# Tuning an antibody against the iron donor protein CyaY

Our target was the bacterial iron donor protein CyaY: MEAESQYFARAKEAFTRIEAAFDQIDVDVVDCERTTSDVITMLFLNGVKCVVNTQRPTQQIWVASNAQAWHFAWDESASKWLDPRREGSELFDTLTRIVVTNASLELEF

We began with this antibody Fv, numbered sequentially along each chain: VH: EVKLDETGGGLVQPGRPMKLSCVASGFVFKFYYHNWVRQSPEKGLEWVAQIKRQINGGETYYSDSVKGRFTISRDDSKSSVYLQMNNLRAEDMGIYYCTSGRRSKYYWGQGTLVTVSA VL: DVVMTQTPLSLPVSLGDQASISCRSSQSLLDSSGNNYLHWYLQKPGQSPKLLIYKASNRYSGVPDRFSGSGSGTDFTLKISRVEAEDLGVYFCSQDLQLPYTFGGGTKLEIK

Computed backbone of the complex, before any changes:
Amino acid sequence: MEAESQYFARAKEAFTRIEAAFDQIDVDVVDCERTTSDVITMLFLNGVKCVVNTQRPTQQIWVASNAQAWHFAWDESASKWLDPRREGSELFDTLTRIVVTNASLELEF
Amino acid sequence: EVKLDETGGGLVQPGRPMKLSCVASGFVFKFYYHNWVRQSPEKGLEWVAQIKRQINGGETYYSDSVKGRFTISRDDSKSSVYLQMNNLRAEDMGIYYCTSGRRSKYYWGQGTLVTVSA
Amino acid sequence: DVVMTQTPLSLPVSLGDQASISCRSSQSLLDSSGNNYLHWYLQKPGQSPKLLIYKASNRYSGVPDRFSGSGSGTDFTLKISRVEAEDLGVYFCSQDLQLPYTFGGGTKLEIK
Repeated sequence: MEAESQYFARAKEAFTRIEAAFDQIDVDVVDCERTTSDVITMLFLNGVKCVVNTQRPTQQIWVASNAQAWHFAWDESASKWLDPRREGSELFDTLTRIVVTNASLELEF
Repeated sequence: EVKLDETGGGLVQPGRPMKLSCVASGFVFKFYYHNWVRQSPEKGLEWVAQIKRQINGGETYYSDSVKGRFTISRDDSKSSVYLQMNNLRAEDMGIYYCTSGRRSKYYWGQGTLVTVSA
Repeated sequence: DVVMTQTPLSLPVSLGDQASISCRSSQSLLDSSGNNYLHWYLQKPGQSPKLLIYKASNRYSGVPDRFSGSGSGTDFTLKISRVEAEDLGVYFCSQDLQLPYTFGGGTKLEIK
């Protein structure tokens, strides 16, 4: 119960942070939409889509783009969302790289 | 330069159909929701219909006053949005604006006048 | 439906006066991210509405700094610090937090 409640609070914070990063970005460059309470979708001019969703059974945040997928879990010691199977990728660094690759835009989350 | 150019308005008899068109330029049309908003002296500004993006399934929404009579559609390849209006009534009279919106972007056309008169 | 109520309906002014227009919504326009989905438009005779202020307080591109918006939740205000002739017309508030999108009835800013 306490761990699940912390997961929801952290995931909500992460999603809010992702949305806020796009508030100042020209929608004609890249668009970010909260398609459901659990899903954020990024749309790029090149036709690429990046989907960010909660995954409650594993208490993760999943990212999928260009046939790649990341499964981020909260790391208590680092206080970060990490995917150890992807060389310890960090959620927001991964999103930054996706946006740079597909929009030539250096976005800080 | 952003432009939304509505056409298709004019005089129509009650009960008859009319189709409005709106051609857009100067922005990435497929990334936006599109709406029709009408304005009359009696009711002011009224939202009429919306179409969401194709990637979101192209869902459509209608004000209660037009449900079942009006159909909004979009063609992203032509940067165009349409309003098919069936069974027009006197209360549908007004200036119809095409609008496009997403986050901080809110674009309006010049409007096209629809007059419903026996 | 969210009801949008503007006051006053008519606002006679002299050039150079400060003007203040109120908009009240029947429901909060504040989302969970802290954004107020309340917008202000000016419509001059024979023209379409033009956006002035978005999300309660942000001036749209090209809008003079004599226009300012404030408020949150259900109560919002548009202020014009020194009215100029180009500012005359009808002001509308609108909400786009939820469908149906709704508009205030308008406030006509006119010369005394």

Every structure and every change in binding you will meet here was predicted, not measured.

## Round 1: heavy-chain Arg102→Asn

We started in CDR-H3. Arg102 lay against the target's Val27, Asp31 and Glu33, with a salt bridge to Asp31 and a hydrogen bond to the backbone of Cys32. Per the model, binding after Arg102→Asn moved upward from the starting design, and this variant became our template.

Asparagine stayed against Val27 and hydrogen-bonded to Asp31, giving up the rest. Nearby, heavy-chain Phe31 traded the target's Phe44 for Val30 and Asp31, while heavy-chain Ile55 left Leu43 and Lys49. Perhaps a compact polar residue let the loops settle more comfortably.

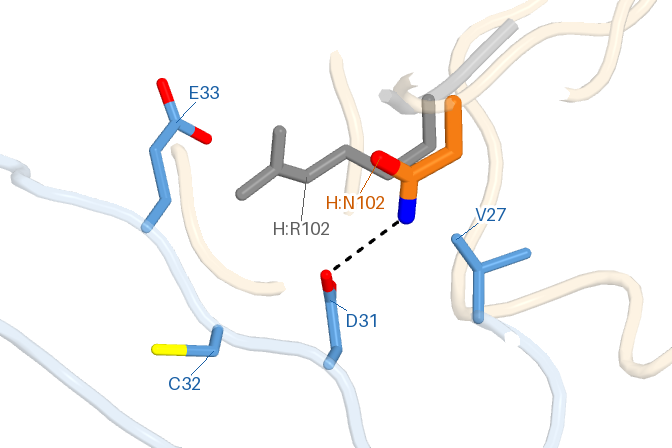
Heavy-chain Arg102→Asn, with the old side chain gray, the new one orange and the target's Val27, Asp31, Cys32 and Glu33 blue. The close-ups each come from a single predicted structure, whose polar contacts are dashed; the text follows the consensus of the predictions, so the two can differ.

## Round 2: heavy-chain Val28→Leu

Over in CDR-H1, Val28 rested on the target's Asp28 and Leu45, and its backbone hydrogen-bonded to Asp28. Introducing Val28→Leu sharply lowered the predicted affinity, so we kept the template.

The model could no longer place the antibody reliably, leaving no new contacts to inspect. Leucine's extra length may have disturbed the close approach that a backbone hydrogen bond requires.

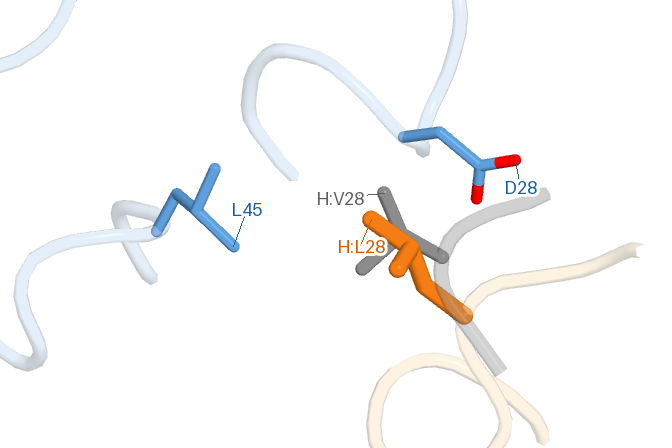
Heavy-chain Val28→Leu beside the target's Asp28 and Leu45.

## Round 3: heavy-chain Phe31→Ile

In the same loop, Phe31 spread across the target's Asp28, Val30, Asp31, Leu43 and Leu45. Phe31→Ile greatly weakened predicted binding and was set aside.

No trustworthy arrangement emerged. Isoleucine is hydrophobic too, but it probably could not cover this patch as a broad, flat ring did.

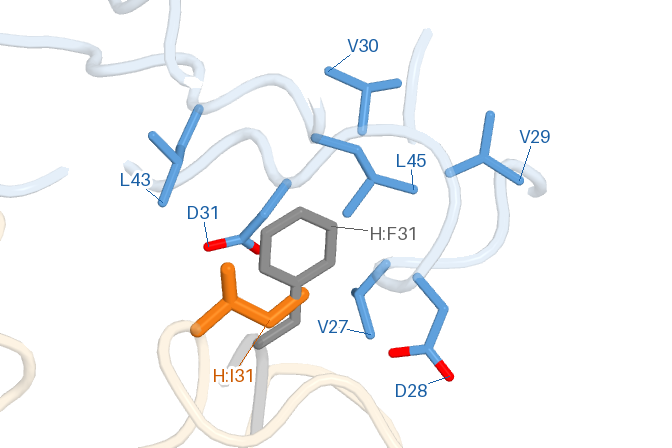
Heavy-chain Phe31→Ile with the target's Val27 through Asp31, Leu43 and Leu45.

## Round 4: heavy-chain Asn56→Arg

Now to CDR-H2, where Asn56 hydrogen-bonded to the target's Glu33. Per the model, binding after Asn56→Arg moved neither up nor down to speak of, and the template stood.

Arginine lay against Glu33 and formed a salt bridge with it, and heavy-chain Lys105 gained one with the target's Asp28. Why no benefit? Charges pay a price for shedding water, which may have cancelled the attraction.

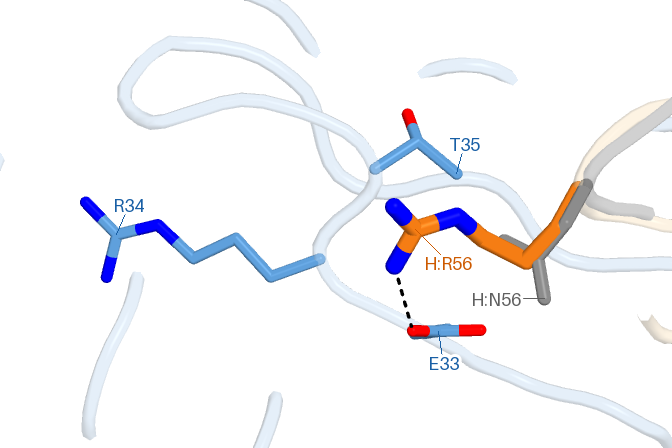
Heavy-chain Asn56→Arg near the target's Glu33, Arg34 and Thr35.

## Round 5: heavy-chain Tyr32→Asn

Tyr32, in CDR-H1, did two jobs: it leaned on the target's Val27 and Asp28, and it hydrogen-bonded to Asp28. Introducing Tyr32→Asn cut the predicted affinity steeply, and we did not keep it.

The complex became too uncertain to read. Asparagine can donate a hydrogen bond, but it likely lacked both the reach and the ring surface of tyrosine.

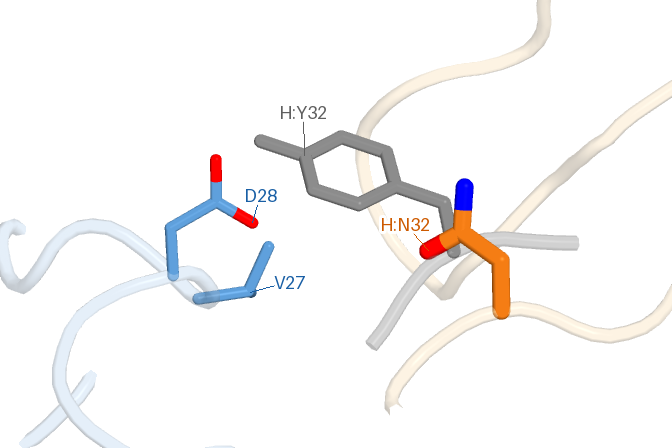
Heavy-chain Tyr32→Asn next to the target's Val27 and Asp28.

## Round 6: heavy-chain Arg103→His

Arg103, in CDR-H3, touched the target's Val27 and hydrogen-bonded to the backbone of Ile25 and Cys32. Arg103→His severely weakened modelled binding, so arginine stayed.

Histidine kept the Cys32 bond, added one to Asp31 and touched Glu33, but lost Ile25 and Val27. The whole antibody shifted. Heavy-chain Tyr32 came off the target's Val27, heavy-chain Phe31 exchanged Val30 for Phe44, and heavy-chain Ile55 exchanged Thr41 for Leu43. Arginine's span between separate stretches of target backbone seems to have anchored the arrangement.

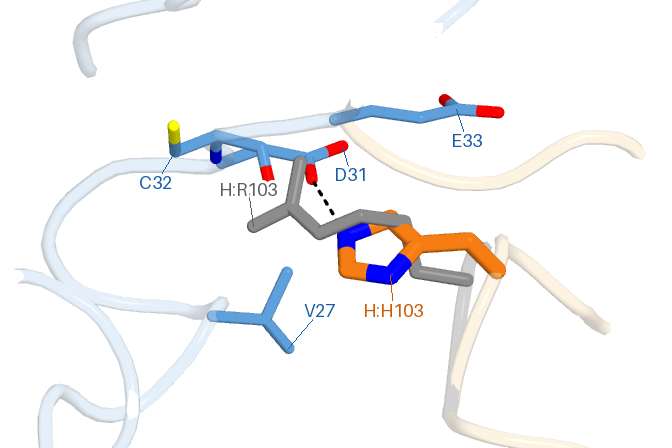
Heavy-chain Arg103→His, the old binder laid onto the new pose, with the target's Val27, Asp31, Cys32 and Glu33.

## Round 7: heavy-chain Asn102→Ile

Recall that Asn102 touched the target's Val27 and hydrogen-bonded to Asp31. Per the model, binding after Asn102→Ile moved far below the template's, and asparagine remained.

There was no dependable structure to examine. Isoleucine might suit Val27, but it offers a carboxylate nothing, and may have left the target's Asp31 short of a partner.

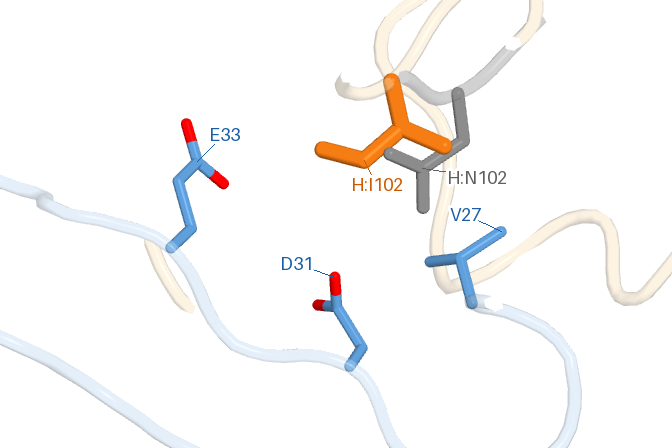
Heavy-chain Asn102→Ile among the target's Val27, Asp31 and Glu33.

## Round 8: heavy-chain Phe31→Leu

We returned to Phe31, whose ring covered the target's Asp28, Val30, Asp31, Leu43 and Leu45. Introducing Phe31→Leu lowered the predicted affinity drastically, leaving the template as it was.

Again the model found no convincing fit. Leucine branches farther out than isoleucine, yet both fared badly, which suggests that the ring's size and shape mattered beyond its greasiness.

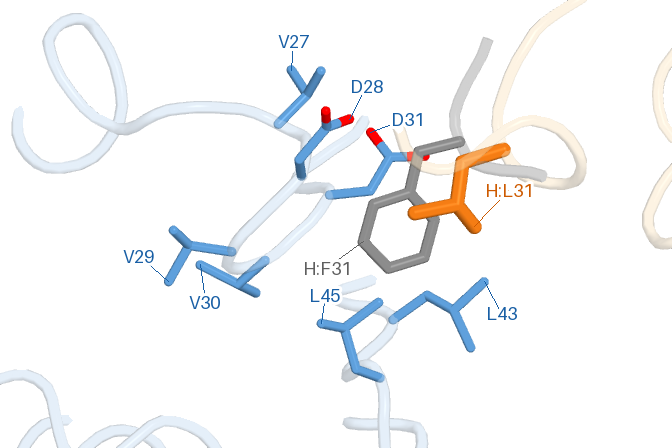
Heavy-chain Phe31→Leu shown with the target's Val27 through Asp31, Leu43 and Leu45.

## Round 9: heavy-chain Phe27→Tyr

Phe27, in CDR-H1, only grazed the target's Asp28. Phe27→Tyr weakened predicted binding and was not carried forward.

Tyrosine merely brushed Asp28 as well, while heavy-chain Ile55 moved from the target's Thr41 to Leu43 and Lys49. These contacts do not explain the loss. Position 27 often supports the loop's shape, so the added hydroxyl may have acted indirectly.

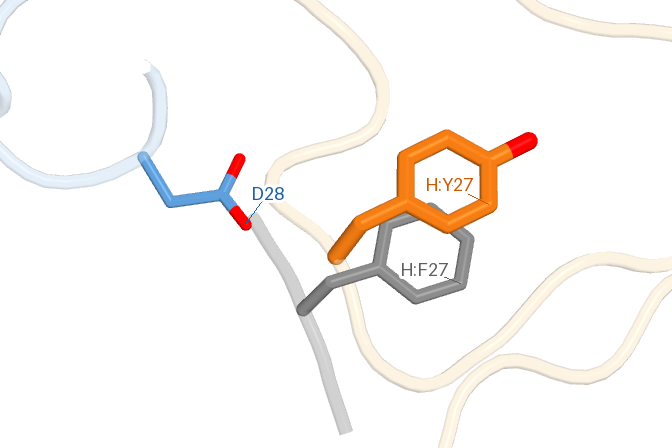
Heavy-chain Phe27→Tyr and the target's Asp28.

## Round 10: heavy-chain Tyr32→Lys

Back to Tyr32, which lay on the target's Val27 and Asp28 and hydrogen-bonded to the latter. Per the model, binding after Tyr32→Lys fell a long way, and the template held.

No credible complex came back. You might expect lysine to welcome an aspartate, but taken with the asparagine result, this suggests that a polar group needed the rigid ring behind it.

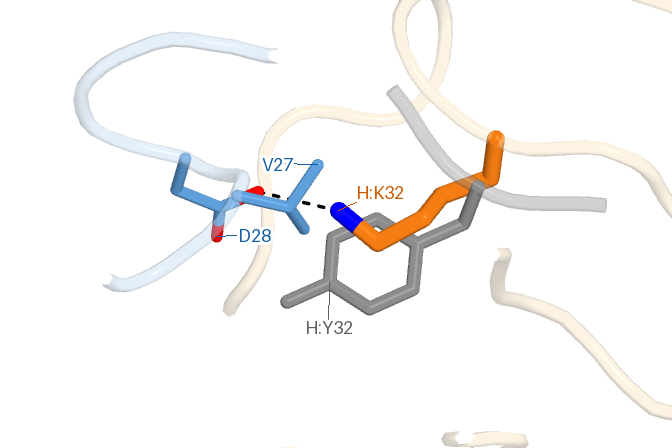
Heavy-chain Tyr32→Lys alongside the target's Val27 and Asp28.

## Round 11: heavy-chain Arg103→Ser

Arg103 still linked the target's backbone at Ile25 and Cys32 while resting on Val27. Introducing Arg103→Ser brought a large drop in predicted affinity, so we passed over it.

The antibody's position was left unresolved. Serine is even shorter than histidine, and presumably neither could stand in for arginine's long arm and fan of hydrogen-bond donors.

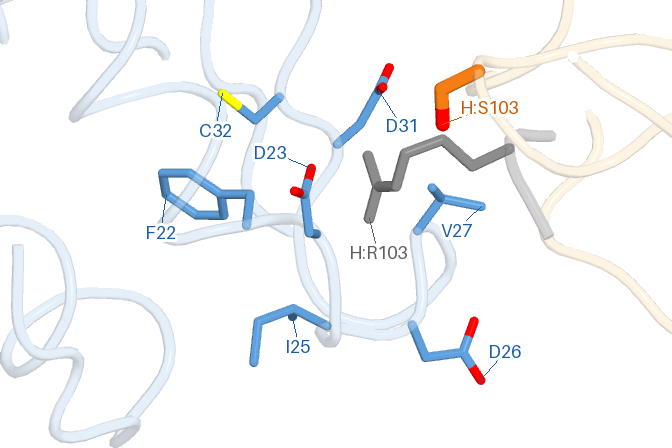
Heavy-chain Arg103→Ser with the target's Phe22, Asp23, Ile25, Asp26, Val27, Asp31 and Cys32.

## Round 12: heavy-chain Phe31→Lys

The patch beneath Phe31 mixed the target's acidic Asp28 and Asp31 with its hydrophobic Val30, Leu43 and Leu45. Phe31→Lys weakened predicted binding by a wide margin, and phenylalanine stayed.

The model could not settle on a binding mode. Whatever the aspartates offered a positive charge, it apparently did not replace the broad ring, which isoleucine and leucine had also lacked.

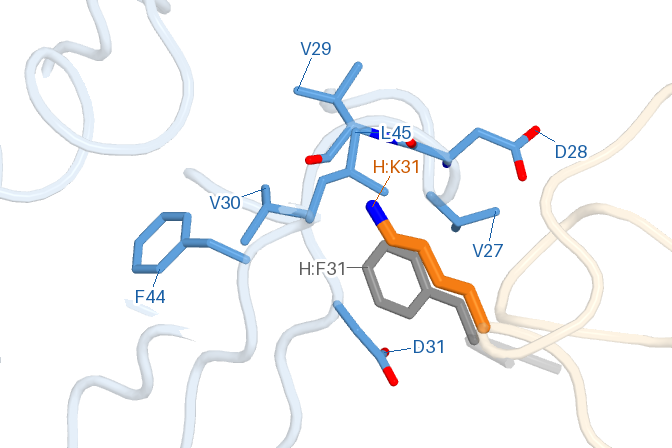
Heavy-chain Phe31→Lys, the variant laid onto the earlier design's pose, with the target's Val27 through Asp31, Phe44 and Leu45.

## Round 13: heavy-chain Asn102→Lys

Asn102 sat against the target's Val27, hydrogen-bonded to Asp31. Per the model, binding after Asn102→Lys moved steeply downward, and we kept the template.

The predicted geometry was unreliable. Arginine had been workable here, so positive charge alone cannot explain this. Asparagine and arginine both carry flat hydrogen-bonding groups, which lysine and isoleucine lack, and the shorter of the pair may simply have fitted best.

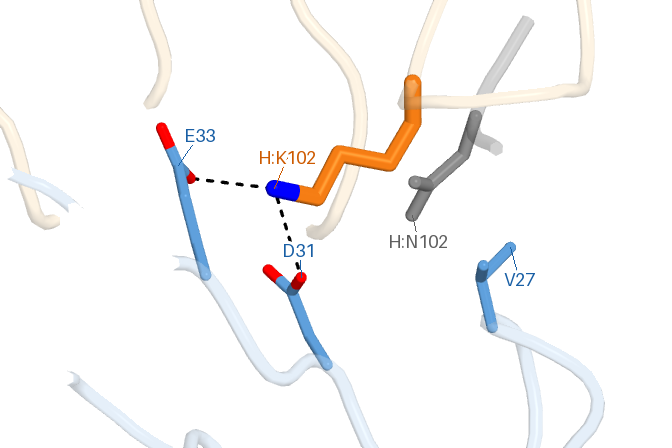
Heavy-chain Asn102→Lys facing the target's Val27, Asp31 and Glu33.

## Round 14: heavy-chain Ile55→Leu

In the template, Ile55 of CDR-H2 rested on the target's Asp31, Cys32 and Thr41, all in strands. Introducing Ile55→Leu raised the predicted affinity, giving us a new template that also retained heavy-chain Asn102.

Leucine kept those contacts and added Glu33 and Leu43. The two side chains are isomers, so shape is the likely reason: branching farther from the backbone may have let leucine cover more of the strands.

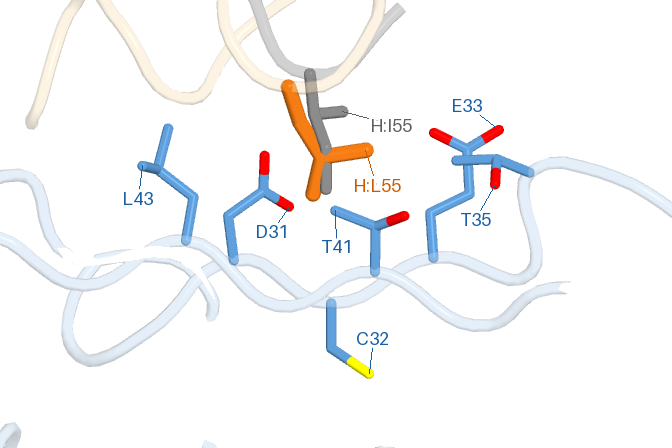
Heavy-chain Ile55→Leu with the target's Asp31, Cys32, Glu33, Thr35, Thr41 and Leu43.

## Round 15: heavy-chain Arg53→Lys

Close by in CDR-H2, Arg53 pressed against the target's Asp31 and Glu33 and formed salt bridges with both. Arg53→Lys strengthened predicted binding, and joined heavy-chain Asn102 and Leu55 in the template.

Lysine preserved both salt bridges but packed only against Asp31. Heavy-chain Leu55 lost the target's Cys32, and heavy-chain Lys105 lost its salt bridge to Asp26. Lost contacts hardly explain a gain, though a slimmer cation may have served the acidic pair with less crowding.

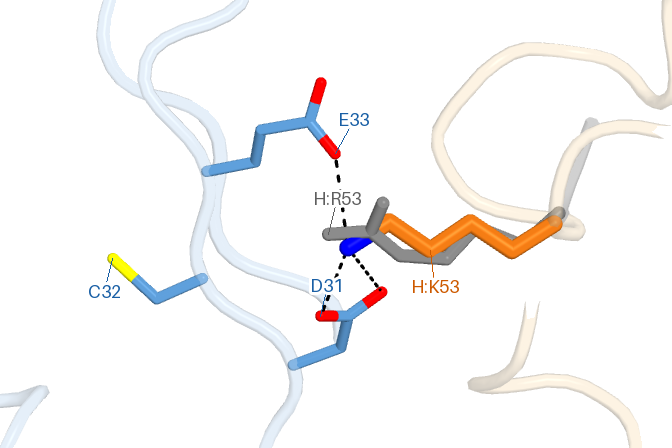
Heavy-chain Arg53→Lys beside the target's Asp31, Cys32 and Glu33.

## Round 16: heavy-chain Asn56→Arg

With its neighbors changed, we revisited Asn56, still hydrogen-bonded to the target's Glu33. Per the model, binding after Asn56→Arg stayed about level with the template's, so asparagine remained.

Arginine again formed a salt bridge with Glu33, this time also touching Thr35. Since heavy-chain Lys53 already paired with that glutamate, another cation may have had little to add.

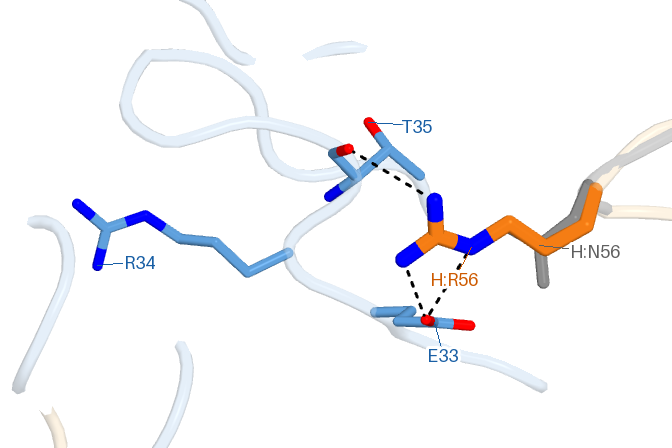
Heavy-chain Asn56→Arg by the target's Glu33, Arg34 and Thr35.

## What CyaY wants from a binder

Our best design came from round 15 and carried heavy-chain Arg53→Lys + Ile55→Leu + Arg102→Asn. Its interface was modelled with confidence, and its predicted binding was far stronger than at the start.

Here is its sequence: VH: EVKLDETGGGLVQPGRPMKLSCVASGFVFKFYYHNWVRQSPEKGLEWVAQIKKQLNGGETYYSDSVKGRFTISRDDSKSSVYLQMNNLRAEDMGIYYCTSGNRSKYYWGQGTLVTVSA VL: DVVMTQTPLSLPVSLGDQASISCRSSQSLLDSSGNNYLHWYLQKPGQSPKLLIYKASNRYSGVPDRFSGSGSGTDFTLKISRVEAEDLGVYFCSQDLQLPYTFGGGTKLEIK

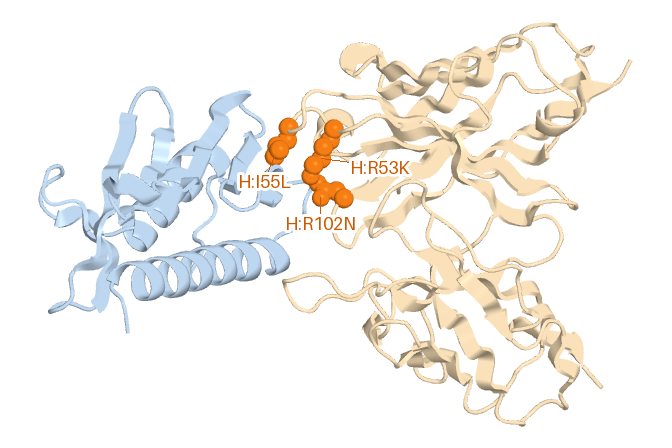
The whole final complex, with the target pale blue, the binder pale orange and the side chains that differ from the start as orange spheres.

So what should you take away? The heavy chain carried the interface, and the predictions favored preserving its grip on the target's loop from Ile25 to Val30. That meant a compact heavy-chain Val28 against the target's Asp28 and Leu45, the ring of heavy-chain Phe31 across Val30, Leu43 and Leu45, and heavy-chain Tyr32 packing and hydrogen-bonding at Asp28. It also meant the long heavy-chain Arg103, which in the best design reached the target's backbone at Phe22, Ile25 and Cys32.

Around the target's Asp31 and Glu33, the predictions favored careful fit: a short amide at heavy-chain 102, lysine for the salt bridges at 53, and leucine over the strands at 55. Heavy-chain 56 accepted either asparagine or arginine as a partner for Glu33.

They argued against removing the rings at heavy-chain 31 and 32, shortening 103, lengthening 28, adding a hydroxyl at 27, or putting isoleucine or lysine at 102. Acidic as this site was, adding positive charge never improved predicted binding in these rounds. The predicted gains came from side chains that seemed to fit better.